# Editing a minibinder against a Pseudoalteromonas xiamenensis rhodanese domain-containing protein

Target sequence: MDQIKFYESKLAFEMDAWDLHEAMKAGQDVVVLDVRQTPSFNKKHIDGAVSYPHKNITAENLADFNQNTLYVTYCDGLGCNAATNGALKMAKLGLNVKETHRWIELVE

Starting minibinder, 85 residues: QLLRRRRRYRAGDRVFLIDVRLEGGRLRARLRVEGSRARATSVRPVSPRASPEQIDNRFNLAIAQMENAARREVARNGRFSLSLQ

Predicted starting complex, target first:
């Protein structure tokens, strides 16, 4: 993979918080997944996000998801690869997915 | 086992009622505006081997899907709401 393809892929499959907010406000078919463990979600999460730990993203659970929906995964930001792991698992299942790396609620 | 979750969801100037039930191995979700017929419905199987956490994930995902449908309806109707007064 060369640098051009890497940065093109980054732009295509990542979504910042502003773009995500605007997509939801516009009524786009987007579901935000908090792929951290459930206790982390219960402590604090993006408003409107669904707790769905990445360990539960499996072929056995594929029926849980709509193929036309865009799923956006997130976790705690830097040092947390659960969002990328969740996105990879969903992509391998043929689902539409992006990840978001930074969300404002990590700053209290 | 009969499990049920209900949620009132505000989108725009409307309040939607979301009702999700697990009965007979099927997860049934309904979205309605108060005082009207269902605006969206969904019925999906649930694995008989699903763990309590996986069942919780299914309920929360179904609720989010109905909330998404509510936002979609509000965004569409915002352009045509005057004709529906």
């Amino acid at each position: 993979m060369d640098q051009i393809k890497f940065y093109e892929s980054k732009l295509a499959f990542e979504m910042d918080a502003w773009d995500l907010h605007e997509a939801m406000k516009a009524g786009q078919d987007v579901v935000v997944l908090d792929v951290r463990q459930t206790p982390s979600f219960n402590k604090k999460h993006i408003d409107g996000a669904v707790s769905y730990p990445h360990k539960n993203i499996t072929a056995e659970n594929l029926a849980d998801f709509n193929q036309n929906t865009l799923y956006v995964t997130y976790c705690d930001g830097l040092g947390c690869n659960a969002a990328t792991n969740g996105a990879l698992k969903m992509a391998k299942l043929g689902l539409n997915v992006k990840e978001t790396h930074r969300w404002i609620e990590l700053v209290e | 086992q009969l499990l049920r979750r209900r949620r009132r969801y505000r989108a725009g100037d409307r309040v939607f009622l979301i009702d999700v039930r697990l009965e007979g191995g099927r997860l049934r979700a309904r979205l309605r505006v108060e005082g009207s017929r269902a605006r969206a419905t969904s019925v999906r199987p649930v694995s008989p081997r699903a763990s309590p956490e996986q069942i919780d994930n299914r309920f929360n995902l179904a609720i989010a899907q109905m909330e998404n449908a509510a936002r979609r309806e509000v965004a569409r109707n915002g352009r045509f709401s005057l004709s529906l007064q």

The binder laid its first helix across a target surface made largely of loops. The helix began near target Thr38, Lys55 and Asn56, crossed a hydrophobic patch at Val31, Val50, Tyr52 and Phe65, and ended near Gly27 and Asp29. The binder's fourth strand approached target Ala63 and Asn66.

All structures and binding effects described here were computed, not measured. Each step edited the parent, meaning the best binder so far.

## Step 1: Glu53 to Asp

Binder Glu53, early in the helix, formed a salt bridge with target Lys55 and hydrogen bonds with target Thr38 and Asn56. Shortening it to Asp was predicted to be strongly deleterious, and the parent was kept. No reliable bound structure emerged. With the helix seated as in this parent, the shorter side chain may have left the carboxylate poorly placed.

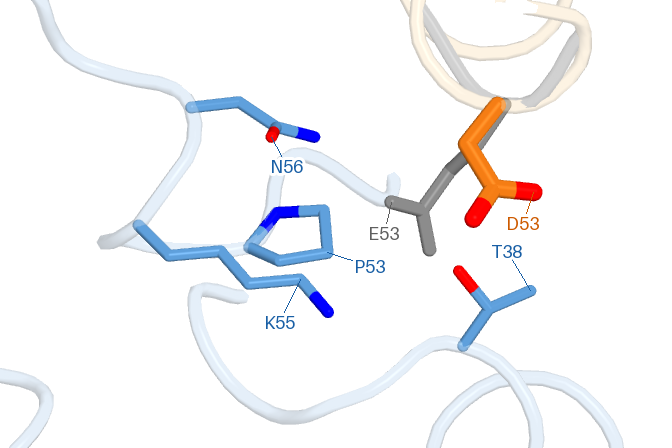
Glu53 to Asp, with the old side chain in gray, the new one in orange, and target Thr38, Pro53, Lys55 and Asn56 in blue. Throughout, dashed lines are the polar contacts of just the one model drawn; the text counts only contacts that most of the models share.

## Step 2: Asn60 to Lys

Binder Asn60, a helix residue that only grazed target Val50, became Lys. The prediction was strongly deleterious, and the edit was dropped. The binder could not be placed with confidence, perhaps because a long, charged side chain was hard to accommodate beside the hydrophobic patch.

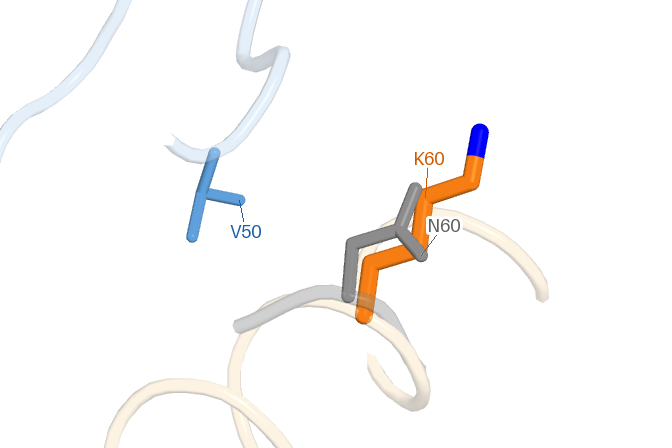
Asn60 to Lys, beside target Val50.

## Step 3: Asn57 to Ser and Leu61 to Ile

Binder Asn57 hydrogen-bonded to target Asn56 and the Ser51 backbone and lay against Tyr52. Binder Leu61 nestled among target Val50, Tyr52, Asp64 and Phe65. Changing them to Ser and Ile, respectively, was predicted to be strongly deleterious, so the parent stayed. The complex was uncertain. Ile branches nearer the backbone than Leu and may have fitted the patch badly, though this step alone could not separate the edits.

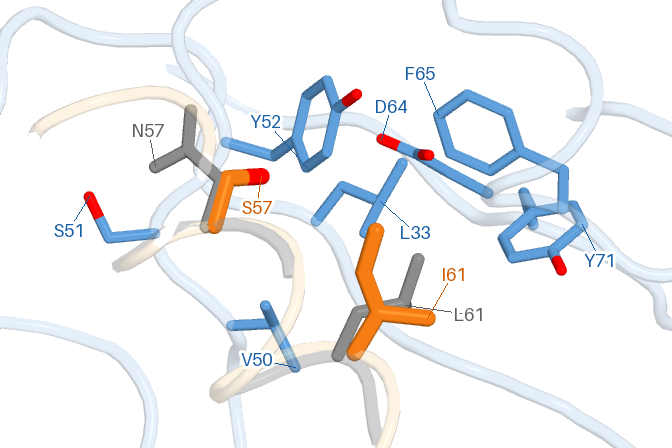
Asn57 to Ser and Leu61 to Ile, overlaid on the parent's pose near target Val50, Ser51, Tyr52, Asp64 and Phe65.

## Step 4: Glu53 to Phe

Phe replaced binder Glu53, the partner of target Thr38, Lys55 and Asn56. This edit was predicted to be highly deleterious and was discarded. It gave no dependable binding mode, plausibly because a bulky nonpolar ring could not stand in for a carboxylate among polar neighbors.

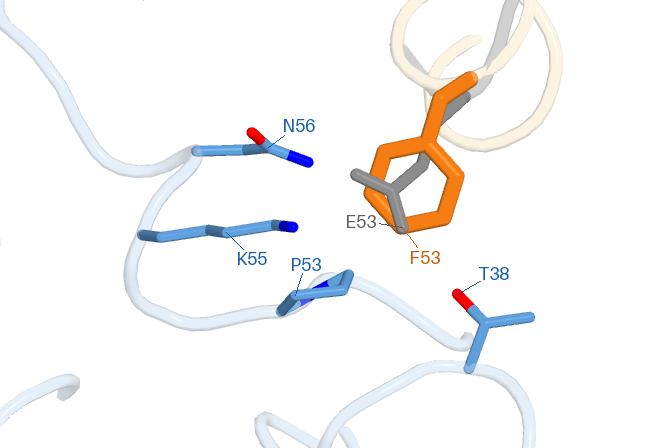
Glu53 to Phe, overlaid on the parent's pose near target Thr38, Lys55 and Asn56.

## Step 5: Arg72 to Glu

Binder Arg72, which rested against target Gly27 late in the helix, became Glu. The charge reversal was predicted to be strongly deleterious and was not kept. New contacts could not be assigned, but repulsion from nearby target Asp29 was a plausible cause.

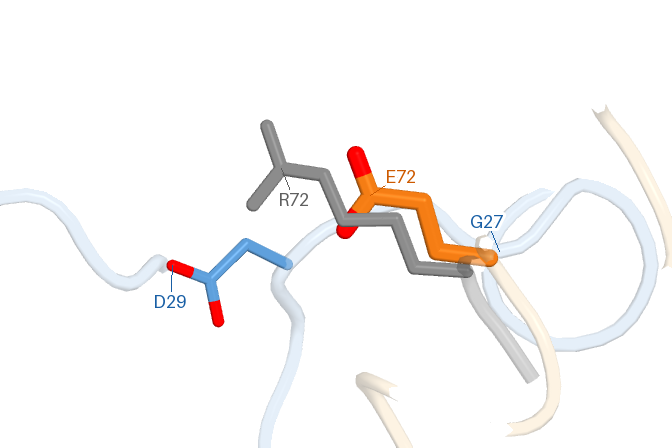
Arg72 to Glu, with target Gly27 and Asp29.

## Step 6: Glu53 to Lys, Ala64 to Ile and Gln65 to Tyr

In the binder helix, Lys replaced Glu53, which paired with target Lys55; Ile replaced Ala64, which touched target Val31; and Tyr replaced Gln65, which brushed target Asn66 and Tyr71. Together they were predicted to be severely deleterious, and the parent stood. No trustworthy complex resulted. Charge repulsion at position 53 or crowding by the larger side chains could each have contributed.

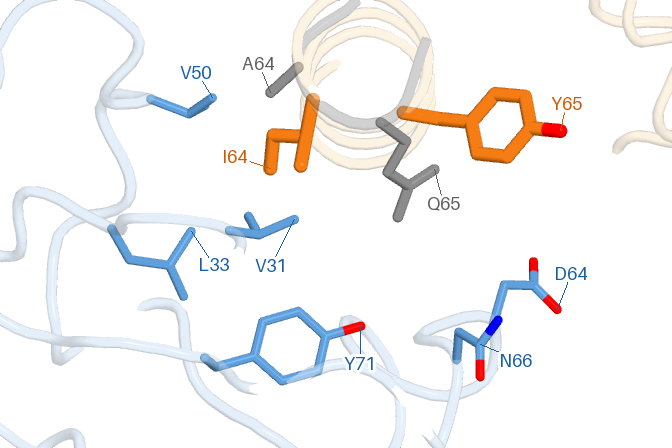
Ala64 to Ile and Gln65 to Tyr, with target Val31, Val50, Asn66 and Tyr71.

## Step 7: Glu53 to Lys and Ala64 to Asp

Binder Glu53, opposite target Lys55, became Lys, while binder Ala64, against target Val31, became Asp. A strongly deleterious prediction left the parent in place. The variant's position on the target was unresolved. Like charges facing each other and an acid pressed against a nonpolar surface were both possible penalties.

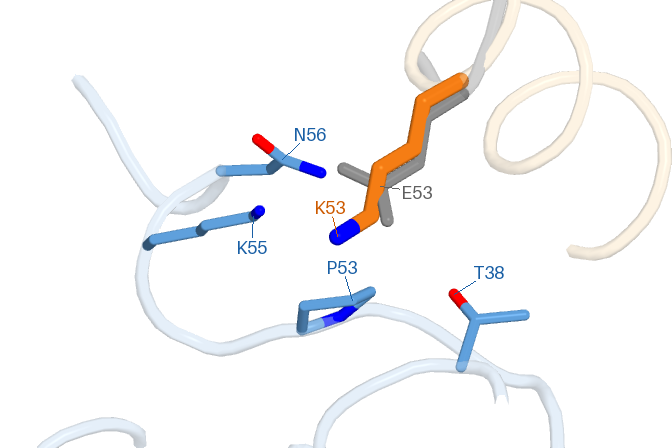
Glu53 to Lys, overlaid on the parent's pose near target Thr38, Lys55 and Asn56.

## Step 8: Asn68 to Leu

Binder Asn68 hydrogen-bonded from the helix to target Asp29. Its replacement by Leu was predicted to be deleterious and was dropped. Leu still lay against that aspartate but could not hydrogen-bond to it. A nonpolar group of this length may have suited the polar loop poorly.

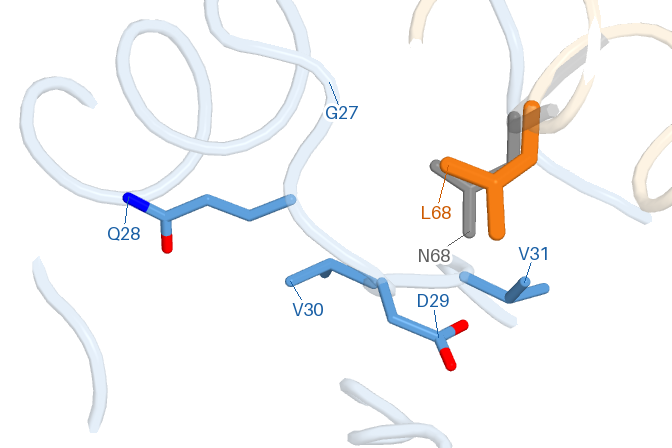
Asn68 to Leu, with target Gly27 through Val31.

## Step 9: Glu53 to Arg and Ala64 to Leu

Arg replaced binder Glu53, the salt-bridge partner of target Lys55, and Leu replaced binder Ala64 beside target Val31. The pair was predicted to be strongly deleterious and was set aside. With no credible bound structure, the cause remained open: Arg may have repelled the lysine, or Leu may have propped the helix away from the target.

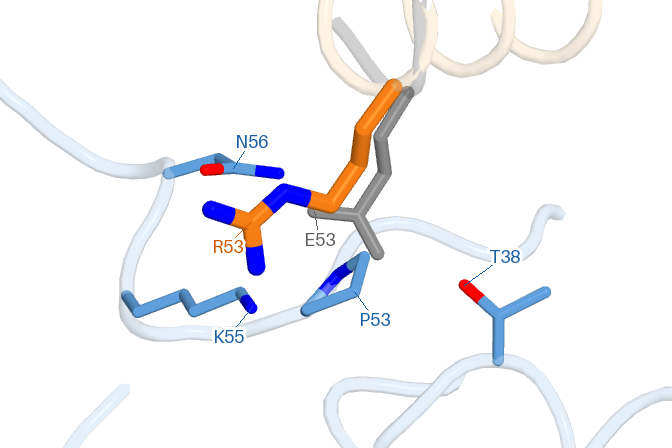
Glu53 to Arg, overlaid on the parent's pose near target Thr38, Lys55 and Asn56.

## Step 10: Arg44 to His and Arg71 to His

Binder Arg44, on the fourth strand, hydrogen-bonded to target Asn66 and the Ala63 backbone, and binder Arg71, on the helix, leaned on target Met24. Converting both to His was predicted to be deleterious, and neither edit was kept. His44 only skimmed target Ala63, as His71 did target Met24 and Gly27. Histidine probably lacked arginine's reach at one or both positions.

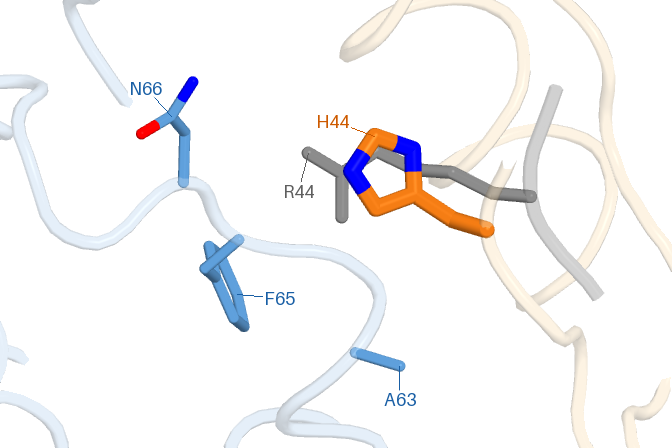
Arg44 to His, with target Ala63, Phe65 and Asn66.

## Step 11: Glu53 to Asn, Asn68 to Asp and Arg72 to Ala

Binder Glu53, paired with target Lys55, became Asn; binder Asn68, bonded to target Asp29, became Asp; and binder Arg72, against target Gly27, became Ala. The predicted effect was strongly deleterious, so the parent remained. Contacts could not be read reliably. The edits removed the charge opposite the lysine and made the binder more negative near the aspartate, either of which could have hurt.

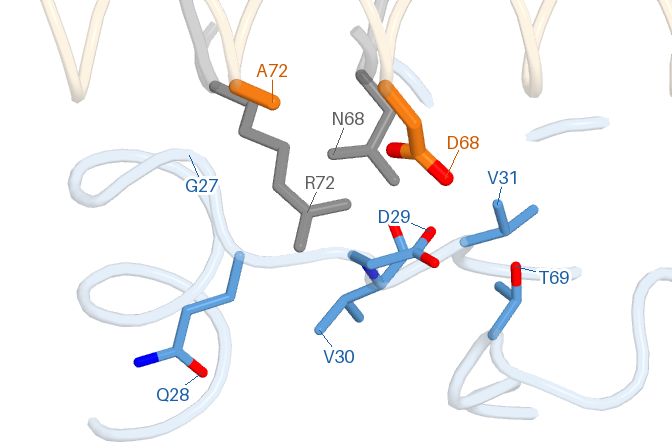
Asn68 to Asp and Arg72 to Ala, with target Gly27, Asp29 and Val31.

## Step 12: Asn57 to Ser

Binder Asn57, which contacted target Tyr52, Asn56 and the Ser51 backbone, became Ser on its own. The edit was predicted to be beneficial, and this design became the parent.

Ser57 stayed against target Tyr52 and both touched and hydrogen-bonded to target Asn56. Binder Asn60 took over the bond to the target Ser51 backbone, binder Ala64 met target Val50, and binder Gln65 bonded to the target Asp64 backbone. Hydrogen bonds were lost from binder Arg44 to target Asn66 and from binder Glu53 to target Thr38 and Asn56. The smaller side chain probably let the helix settle differently. The result also implicated Ile61 in step 3, at least alongside Ser57.

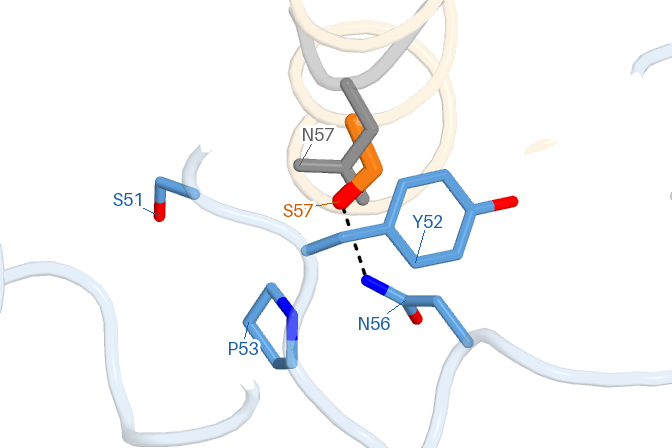
Asn57 to Ser, with target Ser51, Tyr52, Pro53 and Asn56.

## Step 13: Arg58 to Gln, Ala75 to Asn and Leu82 to Phe

On the binder helix, Gln replaced Arg58, which formed a salt bridge with target Asp64, and Asn replaced Ala75, which grazed target Ala26 and Gly27. Phe replaced binder Leu82, a loop residue without lasting target contact. The set was predicted to be highly deleterious and was discarded. No reliable complex emerged. Loss of the salt bridge was a plausible cause, but it was not isolated.

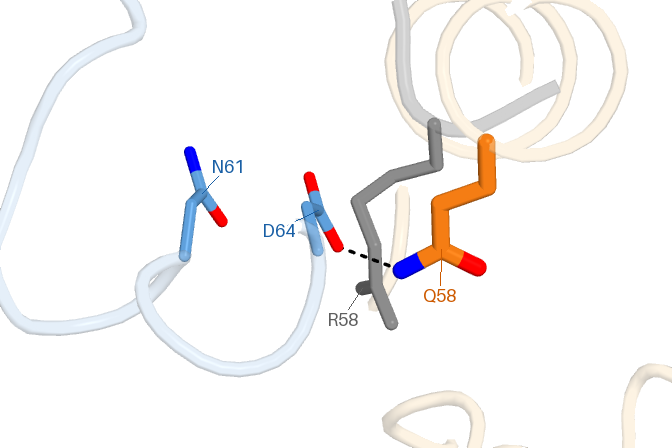
Arg58 to Gln, with target Asn61 and Asp64.

## Step 14: Ser57 to Val, Ala64 to Val and Asn68 to Trp

Val replaced both binder Ser57, against target Tyr52 and Asn56, and binder Ala64, against target Val50. Trp replaced binder Asn68, which touched target Val31 and hydrogen-bonded to target Asp29 and the Val30 backbone. The prediction was strongly deleterious, and the parent was retained. The binder's placement became uncertain, possibly because added bulk along the contact face kept the helix from seating.

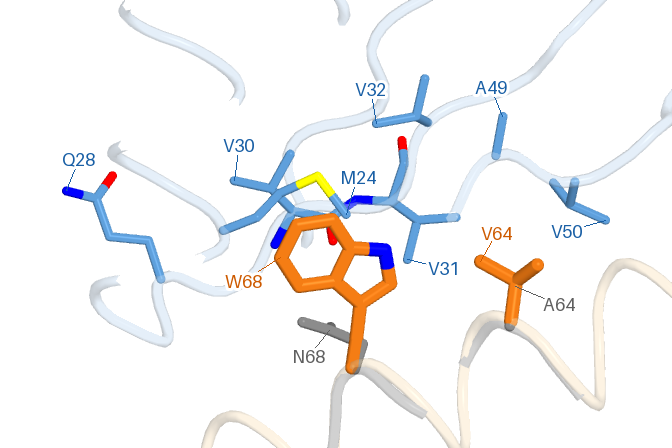
Ala64 to Val and Asn68 to Trp, overlaid on the parent's pose near target Val30, Val31 and Val50.

## Step 15: Arg44 to Met, Glu53 to Ile and Arg58 to Asp

Binder Arg44, bonded to the target Ala63 backbone, became Met. Binder Glu53, now only brushing target Gln37, Pro53 and Asn56, became Ile, and binder Arg58, paired with target Asp64, became Asp. This combination was predicted to be severely deleterious and was dropped. It yielded no dependable structure. Turning a salt bridge into facing acids may have contributed, as may either nonpolar replacement.

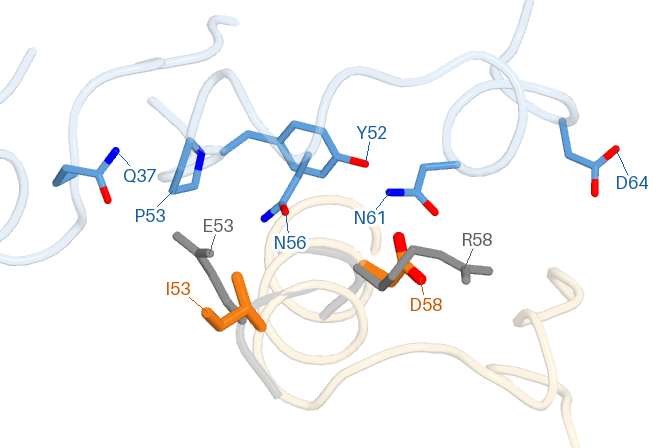
Glu53 to Ile and Arg58 to Asp, with target Gln37, Pro53, Asn56 and Asp64.

## Step 16: Gln65 to Asn and Asn68 to Val

Binder Gln65 hydrogen-bonded to target Tyr71 and the Asp64 backbone, while binder Asn68 engaged target Asp29, Val30 and Val31. Changing them to Asn and Val, respectively, was predicted to be beneficial, and both edits were carried forward.

Asn65 kept the backbone bond, and Val68 made only glancing contact with target Asp29 and Val31. Binder Arg71 came to rest on target Gly27, while packing was lost between binder Ala64 and target Val50 and between binder Arg72 and target Asp29. These contacts did not readily explain the gain.

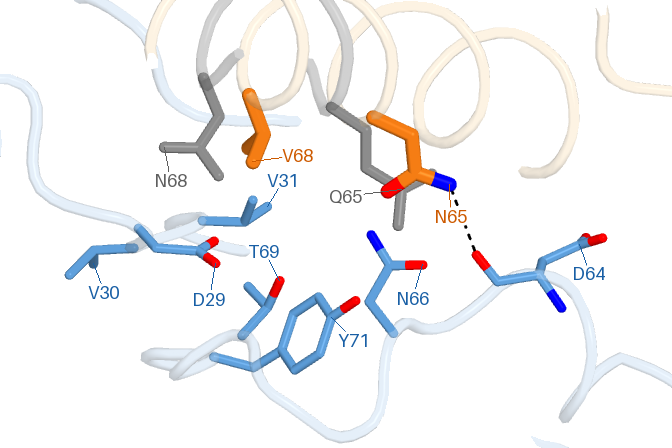
Gln65 to Asn and Asn68 to Val, with target Asp29, Val31, Asp64 and Tyr71.

## Step 17: Arg44 to Asn and Glu53 to Gln

Asn replaced binder Arg44, which bonded to the target Ala63 backbone, and Gln replaced binder Glu53, which in this parent again paired with target Lys55. The pair was predicted to be deleterious and was not kept. Asn44 hydrogen-bonded to target Asp64, and Gln53 to target Asn56. These bonds may not have made up for the lost salt bridge and backbone contact.

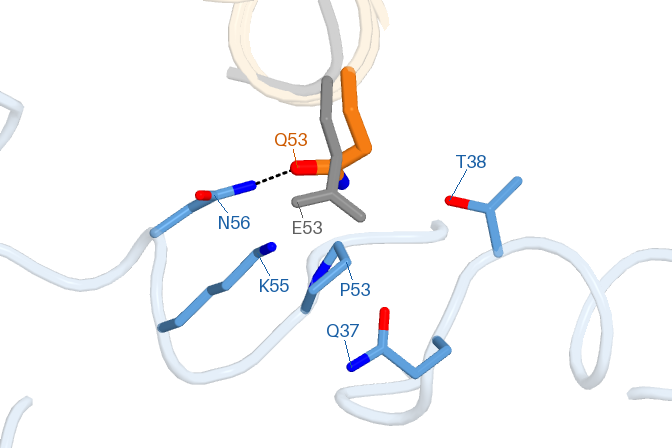
Glu53 to Gln, with target Thr38, Lys55 and Asn56.

## Step 18: Glu53 to Asp

Binder Glu53, salt-bridged to target Lys55, was shortened to Asp in the current parent. The edit was predicted to be roughly neutral, and Glu stayed. Asp53 held the salt bridge and added hydrogen bonds to target Thr38 and Asn56. The contrast with step 1 suggested that the intervening edits had seated the helix so that either acid could serve.

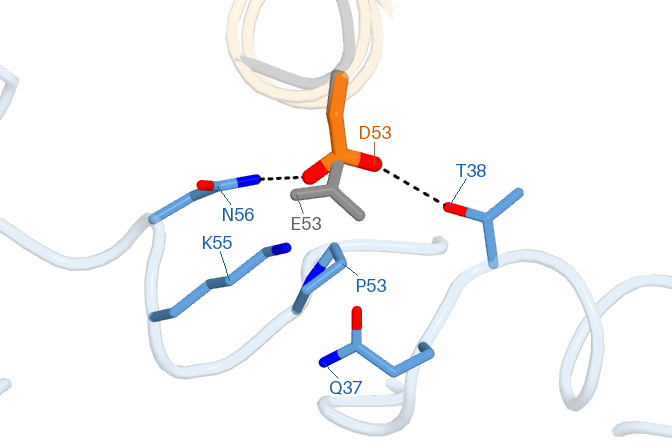
Glu53 to Asp, with target Gln37, Thr38, Lys55 and Asn56.

## Step 19: Ser42 to Arg, Ala75 to Arg and Arg79 to Pro

Arg replaced binder Ser42 on the fourth strand and Ala75 on the helix, and Pro replaced binder Arg79 in a loop. None of the old residues touched the target consistently. The edits were predicted to be beneficial, and all were kept.

Arg42 hydrogen-bonded to target Asn66 and the Ala63 backbone, Arg75 bonded to the target Gly27 backbone, and Pro79 made no lasting contact. Binder Arg44 gained packing against target Ala63, while target Asn66 gained a hydrogen bond from binder Asn65 and contact with binder Gln85. The long arginines probably widened the interface, though no edit was tested alone.

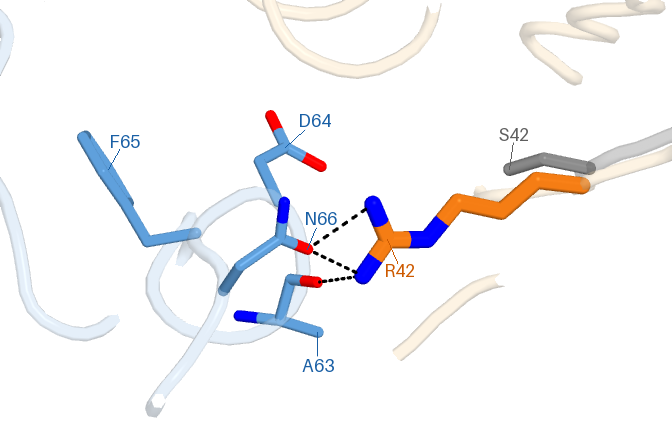
Ser42 to Arg, with target Ala63, Asp64, Phe65 and Asn66.

## The final design

The best design came from step 19 and was predicted to be far better than the start. It carried Ser42 to Arg, Asn57 to Ser, Gln65 to Asn, Asn68 to Val, Ala75 to Arg and Arg79 to Pro.

Final sequence: QLLRRRRRYRAGDRVFLIDVRLEGGRLRARLRVEGSRARATRVRPVSPRASPEQIDSRFNLAIANMEVAARREVRRNGPFSLSLQ

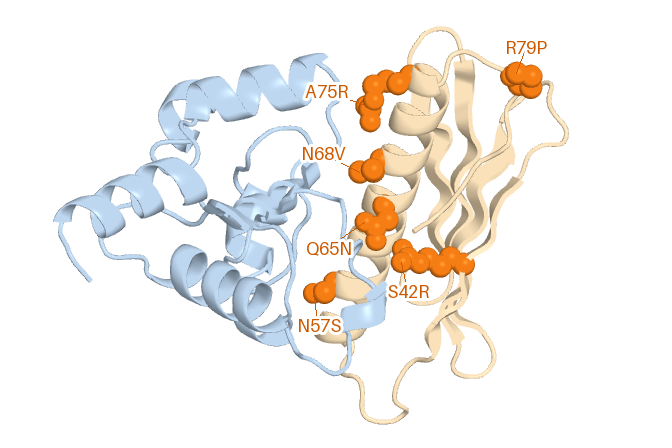
The final complex, with the target in pale blue, the binder in pale orange and side chains that differ from the start as orange spheres.

## What the predictions favored

At the center of the binder helix, the predictions favored Leu61 against target Tyr52 and Phe65, flanked by small residues: Ser57 by target Asn56 and Ala64 by target Val31. Binder Asn60 and Asn65 supplied short amides that bonded to the target backbone. Position 68 accepted Asn or, together with Asn65, Val, whereas Leu was disfavored.

Around that center, the favored designs matched the target's charges, with an acid at binder position 53 for target Lys55, Arg58 for target Asp64 and Arg72 for target Asp29. Long binder arginines at 42, 44, 71 and 75 reached the target backbone at the edges of the site.

The clearest things to avoid were Phe at binder position 53, Lys at 60, Ile at 61 and Glu at 72. Other non-acidic residues at 53, larger residues at 64 and loss of Arg44 or Arg58 were also disfavored, but were seen only in combination with other edits.